# Nanobody mutations against gas vesicle protein GvpF

The target was gas vesicle protein GvpF from Eubacteriales, possibly a single domain of it.

Target sequence: MSMTGKYIYCFIAENEKKIFCNSTLSSVTSAVYSIPYKGISAIVSDTNIYEYDPSRKNVRSHQQIVSRIMESYTIIPVAFGTVSNNKLETEKYIANNYDNLVKQLDYFKDKFEVGLRATWNDDFFNEDIENDDIKALKAIVSGKDENEVLIDKVQLGKFVEQATLRKKEEYIALIYEPLSKIAVESNTKDDLPIKTVFNANFLINKTDSDSFDNMVEKLCKPYDKKLNFSYTGPWPPYNFVNIKLKIESDNKKRK

Starting nanobody, numbered sequentially rather than by an antibody scheme: EVQLVESGGGLVQPGGSLRLSCVGSGRTLRVNEMGWYRQAPGQEPEFLARIDHDDDTEYADSVKGRFTISRDLAKSTVYLQMDYLKPEDTAVYYCNAKWGPGTDQAWGQGTQVTVSS

Predicted structure:
């Protein structure tokens, strides 16, 4: 009873209590097991830690457990560091969200997430975004006193930003959009660094894995000199979960 | 199918340097992480360094400051620059690639590094 907290990894369709393996979080090794409520289980470890340091080691351990369970089950992944106060609260969460958890498990069946990020090669960025307006303004700024061209330098920065955004949209249309039509669902992240062209997530059927990989290679290959690509997966479908998993918010309502 | 081939090992004097290379085949691989490990005879394998898909790196304490991992995505190659080599660094060095956070991974055949006078 000294370790009544439940560190939550994921939810699965399972009606029996099972023990799967061990995990180590913050140097504490605990069993990984299921807490069932009707046809759904939370996959958990016992803990007395309620705020976990998001170190690479801890995050890696969490992800390894989720992926291990995903080898045998359709899962709804839970964010790192999610802790329930006890078994009863864990069961109540499943009960309160039962229909939504069933729907989401059905939706994720036989699917996984992949990621594709494109960034400019530093050596090719300026060439790739250059246009006549940028050339003209560079000529005005060149060789003049800094005080004489301050306004022109600000305008040059704005033109570079605008050209960069237009070029990103071009690559999104050429690479991301065709892939999005093959995927079950997809999205791109906002607020990217200037030299990040796009950062995309795709939910794909396991049966489409090889054809999707081939299309990624085909679409990316023409740009191998200008762009660096990071293609990753399979991942648990973190970026496609649409169920609120905020369990700790109930602590304020406890009697 | 993925194959990893290490090269660049050999005999070097204490204080010397070597650069290991690991070339991967299968350009459509969704490799999440590349790493280097070593194993001396009769000992457990030792983690040395890893680089993930965001180019974030991690090093074992025993080699931090002396070894540097890097990669070249265009060549599908990962490197281990080893400086200030010691006799204790003598081992077979292995390249590793991991797909996803699970157990799906590949190993190279290894390359011998010997540090001796």
């Amino acid at each position: 009873m000294s370790m009544t907290g439940k560190y939550i990894y994921c939810f699965i369709a399972e009606n029996e209590k099972k023990i799967f393996c061990n995990s180590t979080l913050s140097s504490v090794t605990s069993a990984v097991y299921s807490i069932p409520y009707k046809g759904i289980s939370a996959i958990v470890s016992d803990t007395n830690i309620y705020e976990y340091d998001p170190s690479r080691k801890n995050v890696r351990s969490h992800q390894q457990i989720v992926s291990r369970i995903m080898e045998s089950y359709t899962i709804i992944p839970v964010a790192f560091g999610t802790v329930s106060n006890n078994k009863l609260e864990t069961e109540k969460y499943i009960a309160n969200n039962y229909d939504n958890l069933v729907k989401q498990l059905d939706y994720f069946k036989d699917k996984f997430e992949v990621g594709l990020r494109a960034t400019w090669n530093d050596d090719f960025f300026n060439e790739d975004i250059e246009n006549d307006d940028i050339k003209a303004l560079k000529a005005i700024v060149s060789g003049k006193d800094e005080n004489e061209v301050l306004i022109d330098k600000v305008q040059l920065g704005k033109f570079v930003e605008q050209a960069t955004l237009r070029k990103k949209e071009e690559y999104i249309a050429l690479i991301y959009e065709p892939l999005s039509k093959i995927a079950v669902e997809s999205n791109t992240k906002d607020d990217l660094p200037i030299k990040t062209v796009f950062n995309a997530n795709f939910l794909i059927n396991k049966t489409d894995s090889d054809s999707f990989d081939n299309m990624v290679e085909k679409l990316c290959k023409p740009y191998d000199k200008k762009l660096n690509f990071s293609y990753t997966g399979p991942w648990p479908p973190y970026n496609f979960v649409n169920i609120k998993l905020k369990i700790e918010s109930d602590n304020k309502k406890r009697k | 199918e993925v194959q990893l081939v290490e090269s660049g090992g050999g005999l070097v004097q204490p204080g010397g340097s070597l650069r290991l290379s690991c070339v991967g085949s299968g350009r459509t691989l969704r490799v999440n992480e590349m790493g280097w490990y070593r194993q001396a005879p009769g000992q457990e394998p030792e983690f040395l360094a890893r680089i993930d898909h965001d180019d974030d790196t991690e090093y074992a304490d025993s080699v931090k400051g002396r070894f540097t991992i890097s990669r070249d995505l265009a060549k599908s190659t990962v490197y281990l620059q080893m400086d200030y080599l010691k006799p204790e660094d003598t081992a077979v060095y292995y390249c590793n690639a991991k797909w996803g956070p699970g157990t799906d991974q590949a190993w190279g055949q290894g390359t011998q590094v010997t540090v001796s006078s």

All structures and mutation effects described here were inferred from computational predictions, and none was measured.

## Round 1: Arg30Ser + Asp52Asn

Arg30Ser + Asp52Asn was computed to be strongly unfavorable, and the starting design remained the current lead. In CDR1, Arg30 had packed against the target's Phe112, Tyr231, Thr232 and Gly233, hydrogen bonded to Ser209 and formed a salt bridge with Asp213. Asp52, in CDR2, had only grazed target Arg56. The variant could not be placed reliably. Serine lacks arginine's reach and charge, making it the likelier cause, although the two mutations were not separated.

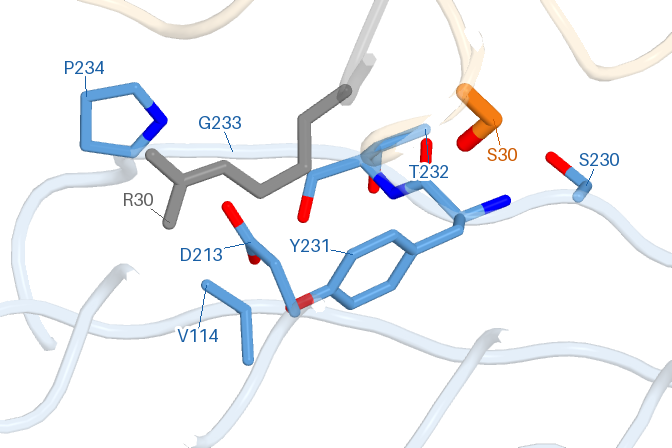
Arg30Ser laid onto the earlier pose near target Asp213 and Tyr231, with the old side chain gray, the new one orange and target residues blue. Each close-up shows one of several predicted models, with close polar atoms joined by dashes; a bond that most other predictions lack is treated as absent in the text.

## Round 2: Leu29Pro + Asp56Asn

With Leu29Pro + Asp56Asn the modelled interface improved, and this variant became the current lead. Leu29 had hardly reached target Tyr231, whereas Pro29 packed against both Tyr231 and Asp213. Beside it, binder Val31 gained a backbone-to-backbone hydrogen bond with target Tyr231, and Arg30 gained a hydrogen bond to the backbone of target Gly233. Proline may have steadied CDR1 against this strand. In CDR2, Asn56 kept the packing on target Arg56 but traded the salt bridge for a hydrogen bond. Either mutation could have contributed.

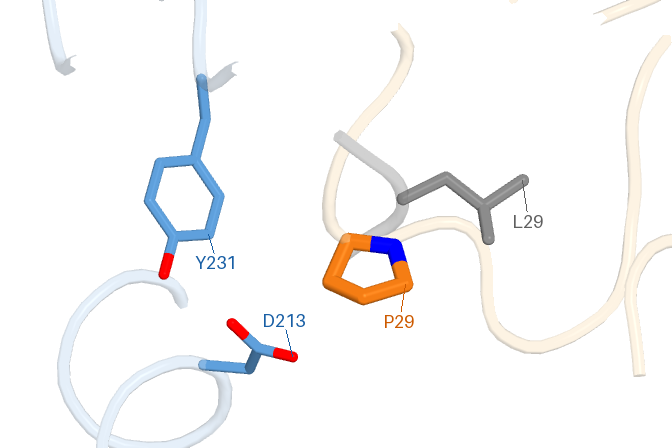
Leu29Pro beside target Asp213 and Tyr231.

## Round 3: Val31Phe + Gly100Tyr

Val31Phe + Gly100Tyr was predicted to destabilize the complex severely and was dropped. Val31 had supplied the backbone bond to target Tyr231, while Gly100 in CDR3 had just brushed target Pro234. No dependable pose emerged. An aromatic ring may have crowded either site, or CDR3 may have needed glycine's flexibility.

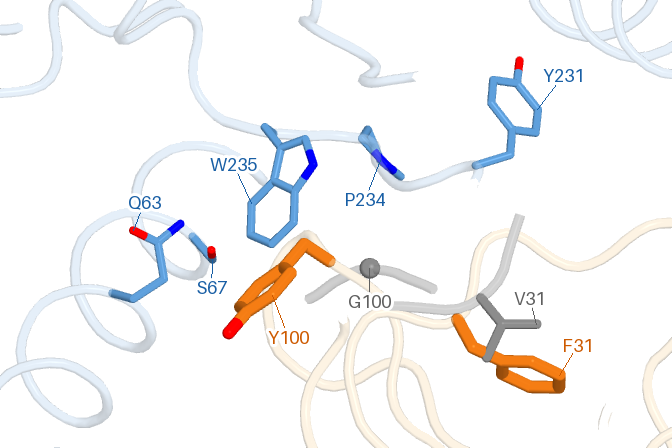
Val31Phe and Gly100Tyr with target Gln63, Ser67, Tyr231, Pro234 and Trp235.

## Round 4: Lys98Gln + Pro101Tyr + Gly102Pro

The CDR3 triple mutant Lys98Gln + Pro101Tyr + Gly102Pro was more likely to bind, by the model, and took over as the current lead. Lys98 had held a positive charge near target Arg60, and neutral Gln98 instead lightly touched Gln64. Pro101 had rested on target Ser67, but the larger Tyr101 reached Met70, Glu71 and Pro234. Gly102 had scarcely met target Glu71, while Pro102 packed along Gln64, Ser67 and Arg68.

Less repulsion and fuller coverage of this helix plausibly explained the gain, though no single mutation could be credited. Elsewhere, binder Asp52 gained a salt bridge to target Arg56, and binder Asn56 lost its hydrogen bond to that residue.

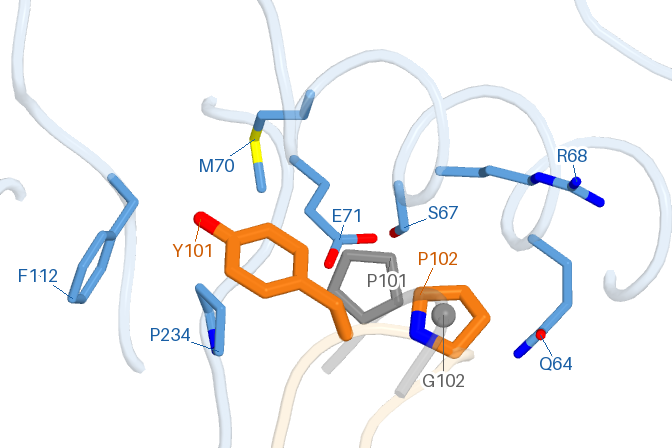
Pro101Tyr and Gly102Pro with target Gln64, Ser67, Arg68, Met70, Glu71 and Pro234.

## Round 5: Trp99His

Trp99His was computed to be favorable and was carried forward in the current lead. Both the old and new CDR3 side chains made only glancing contact with target Gly233, so direct contacts did not explain the result. Binder Thr103 gained packing on target Glu71, suggesting that the smaller ring may have let the loop settle differently.

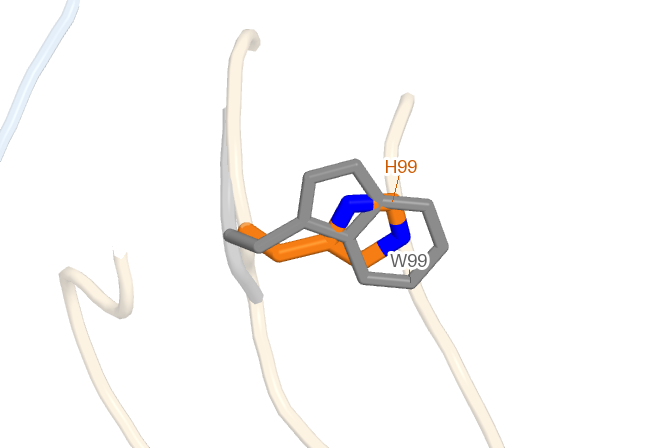
Trp99His, with no target residue close enough to be drawn.

## Round 6: Arg30Val

Arg30Val made the nanobody far less likely to bind, by the model, and was discarded. In the current lead, Arg30 lay against target Phe112, Val114 and Tyr231 through Gly233, with its salt bridge to Asp213 and its hydrogen bond to the Gly233 backbone. With valine, the pose became uncertain. This single mutation showed the importance of Arg30 directly: a short hydrophobic branch apparently could not replace a long stem with a charged tip.

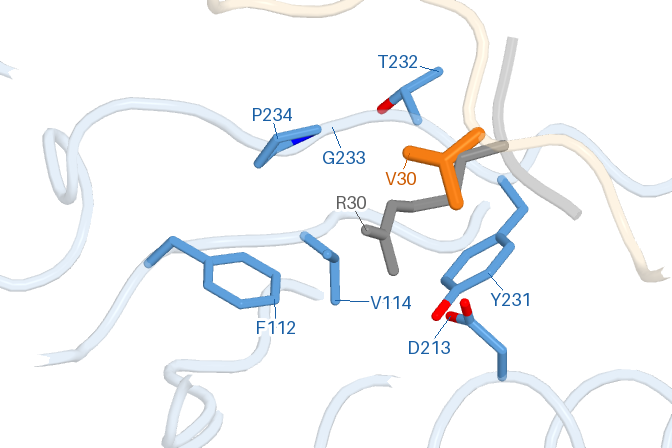
Arg30Val with target Phe112, Val114, Asp213 and Tyr231 through Pro234.

## Round 7: Thr57Arg + Gly100Arg

The modelled interface deteriorated with Thr57Arg + Gly100Arg, so neither was kept. Thr57 in CDR2 had skimmed target Arg56, and Arg57 found no stable contact. Arg100 packed on target Pro234, which glycine had only brushed, but binder Thr103 lost its packing on target Glu71. Positive charge near target Arg56 may have been unwelcome, or a side chain at binder position 100 may have disturbed CDR3, as was possible with tyrosine in round 3.

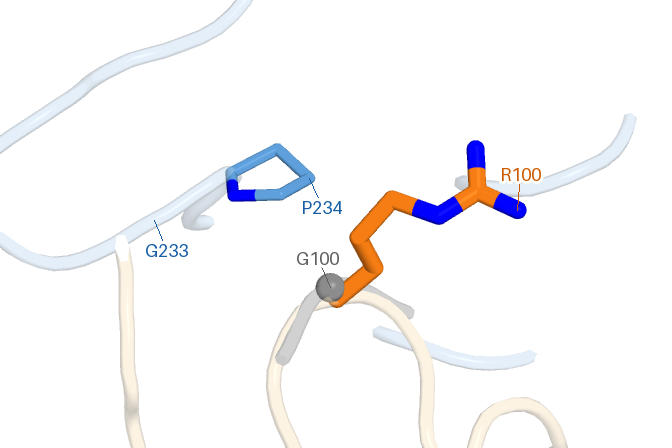
Gly100Arg beside target Gly233 and Pro234.

## Round 8: Asp54Tyr + Thr103Pro

For Asp54Tyr + Thr103Pro, the computed effect was highly unfavorable, and the current lead stood. In CDR2, Tyr54 packed on target Arg117 but could not form the salt bridge that Asp54 had made. In CDR3, proline lacked the hydroxyl of Thr103, and hydrogen bonding and packing with target Glu71 dwindled to a faint touch.

Binder Gln98 and Pro102 also lost their hydrogen bond and packing, respectively, with target Gln64, and binder Pro29 came off target Asp213. A new salt bridge from binder Glu58 to target Arg60 evidently did not compensate.

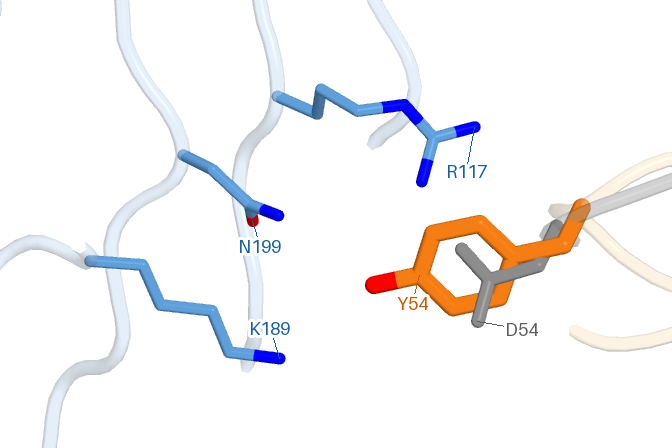
Asp54Tyr with target Arg117, Lys189 and Asn199.

## Round 9: Pro29Met + Glu33Lys

Pro29Met + Glu33Lys was predicted to destabilize the complex greatly and was set aside. Pro29 had packed on target Asp213 and Tyr231, and Glu33, also in CDR1, had formed a salt bridge with target Arg60. The variant had no trustworthy pose. Turning that attraction into repulsion was the more obvious suspect, though methionine could also have contributed.

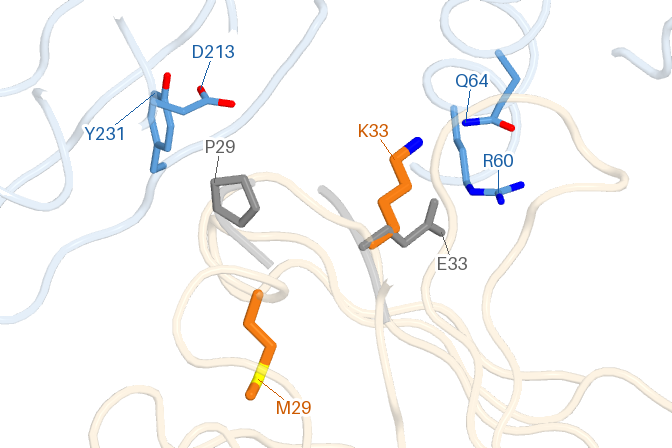
Pro29Met and Glu33Lys laid onto the earlier pose near target Arg60, Gln64, Asp213 and Tyr231.

## Round 10: Arg27Tyr + Tyr101Ile + Pro102Arg

With Arg27Tyr + Tyr101Ile + Pro102Arg the modelled interface deteriorated sharply, leaving the current lead in place. Arg27 in CDR1 had made a hydrogen bond to target Asn214 and a salt bridge to Glu217, whereas tyrosine merely packed on Glu217. Ile101 kept contact with target Glu71 and Pro234 but touched Ser67 in place of Met70. Arg102 gave up proline's packing on target Gln64 and Ser67 and put a like charge against Arg68.

Binder Gln98 and Thr103 lost their hydrogen bonds too. This suggested a poorer fit of CDR3 along the helix, without singling out one mutation.

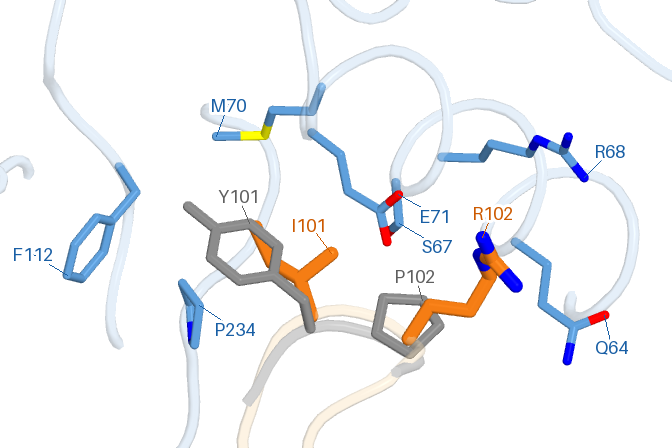
Tyr101Ile and Pro102Arg with target Gln64, Ser67, Arg68, Met70, Glu71 and Pro234.

## Round 11: Glu33Arg

By the model, Glu33Arg left the nanobody much less likely to bind, and it was not retained. The packing and salt bridge with target Arg60 disappeared, and Arg33 only grazed Gln64 and Trp235. Binder Glu58 picked up a salt bridge to target Arg60, while binder Thr103 lost packing on target Glu71. Together with round 9, this pointed to a preference for negative over positive charge at binder position 33.

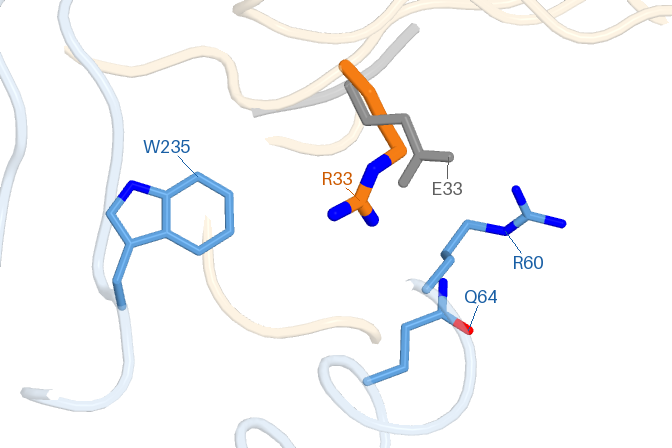
Glu33Arg with target Arg60, Gln64 and Trp235.

## Round 12: Arg27Lys

Arg27Lys was computed to be essentially neutral, and the current lead was unchanged. Lysine kept the positive charge but made no lasting target contact, giving up the bonds to Asn214 and Glu217. Those bonds therefore seemed to contribute little, which hinted that the CDR3 mutations had mattered more in round 10.

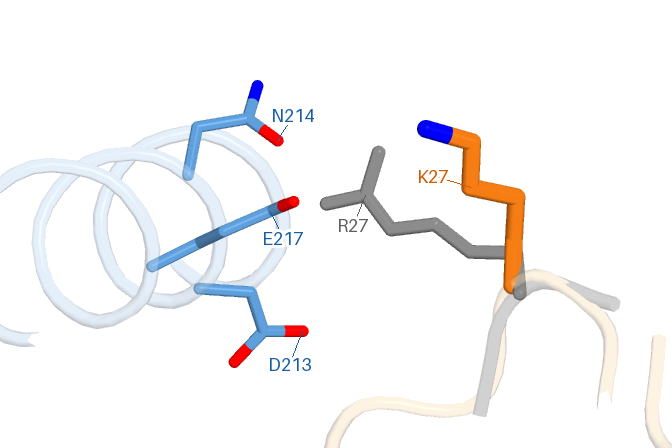
Arg27Lys near target Asp213, Asn214 and Glu217.

## Round 13: Thr103Met

Thr103Met was predicted to destabilize the complex and was not adopted. Threonine had both hydrogen bonded to and packed on target Glu71, while the longer methionine hardly met it. Like proline in round 8, methionine had no hydroxyl to offer the carboxylate, which probably accounted for the loss.

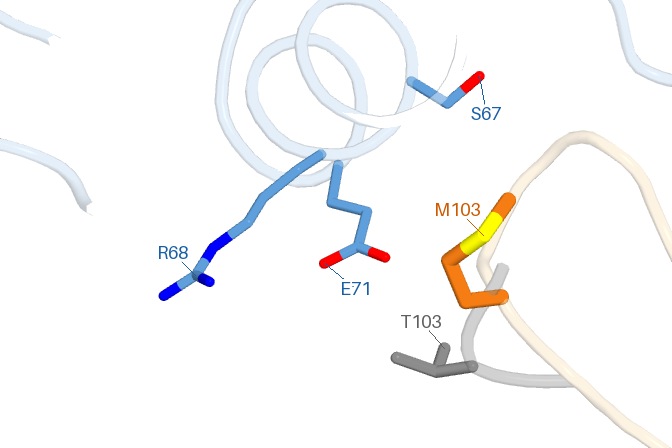
Thr103Met with target Ser67, Arg68 and Glu71.

## Round 14: Arg30Asn

The modelled interface deteriorated drastically with Arg30Asn, which was dropped. The nanobody shifted, and Asn30 packed on target Trp235, away from all of arginine's former partners. Binder Val31 lost its backbone bond to target Tyr231, and binder Pro29 and Pro102 lost packing on target Asp213 and Gln64, respectively. Short side chains, whether polar or hydrophobic, seemed unable to hold the pose as arginine had.

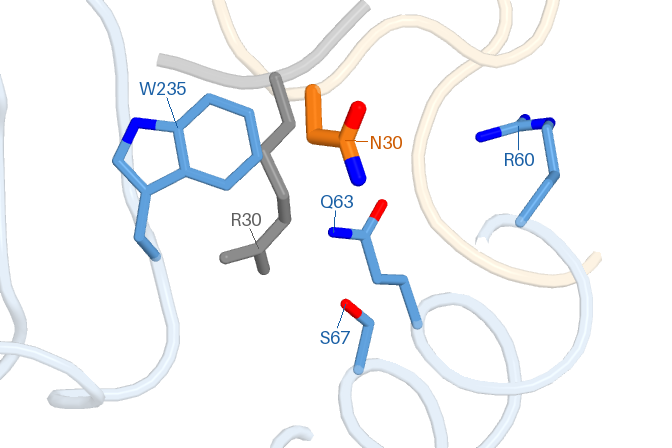
Arg30Asn, with the old binder laid onto the new pose, near target Arg60, Gln63, Ser67 and Trp235.

## Round 15: Pro29Leu + Asn56Asp

Pro29Leu + Asn56Asp left the modelled interface about as good as before, and the current lead was kept. Leu29 matched proline's packing on target Asp213 and Tyr231 and also reached Glu217. Binder Asp56 regained its salt bridge to target Arg56. Since this pair reversed round 2 at no evident cost, the earlier benefit may have depended on the rest of the sequence.

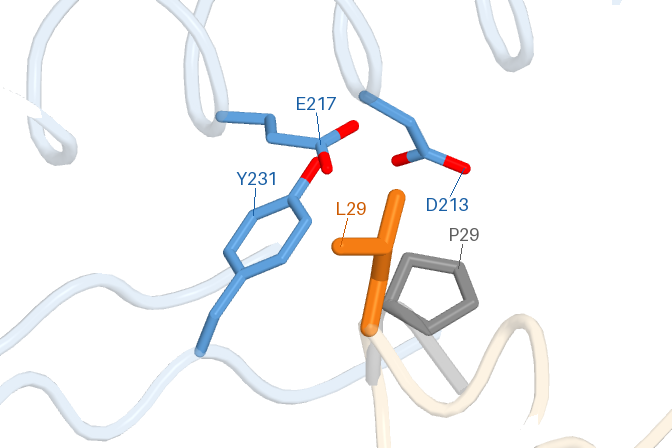
Pro29Leu beside target Asp213, Glu217 and Tyr231.

## The final design

The best design came from round 5 and carried Leu29Pro + Asp56Asn + Lys98Gln + Trp99His + Pro101Tyr + Gly102Pro. It was predicted to be far more likely to bind than the starting nanobody, with a confidently modelled interface.

Final sequence: EVQLVESGGGLVQPGGSLRLSCVGSGRTPRVNEMGWYRQAPGQEPEFLARIDHDDNTEYADSVKGRFTISRDLAKSTVYLQMDYLKPEDTAVYYCNAQHGYPTDQAWGQGTQVTVSS

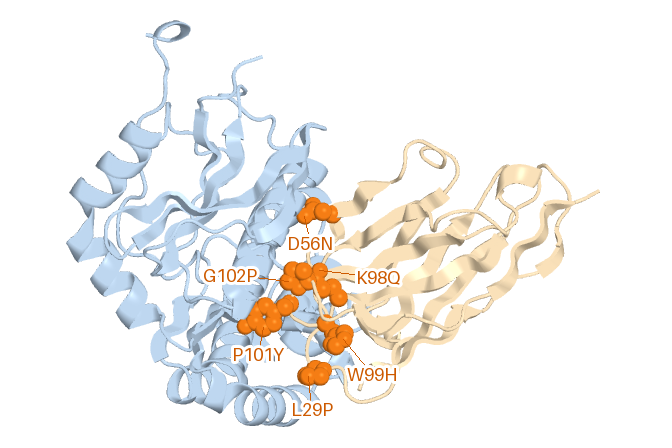
The final complex, with the target pale blue, the binder pale orange and side chains that differ from the start as orange spheres.

## What GvpF wants from a binder

The predictions most clearly favored two charged CDR1 residues: Arg30, lying across the target's Tyr231 strand and pairing with Asp213, and Glu33, pairing with target Arg60. They also favored a hydroxyl at binder position 103 for target Glu71. Evidence from combined mutations supported an acidic residue at binder position 54 for target Arg117, along with a CDR3 that covered the target's Gln64 to Glu71 helix using neutral Gln98, aromatic Tyr101 and compact Pro102. Histidine was preferred to tryptophan at binder position 99.

The modelled binder tolerated lysine at position 27, and leucine at 29 together with aspartate at 56. The predictions argued against short side chains at 30 and positive charge at 33. More tentatively, they disfavored bulk at 31 or 100 and added positive charge facing the target's Arg56 or Arg68.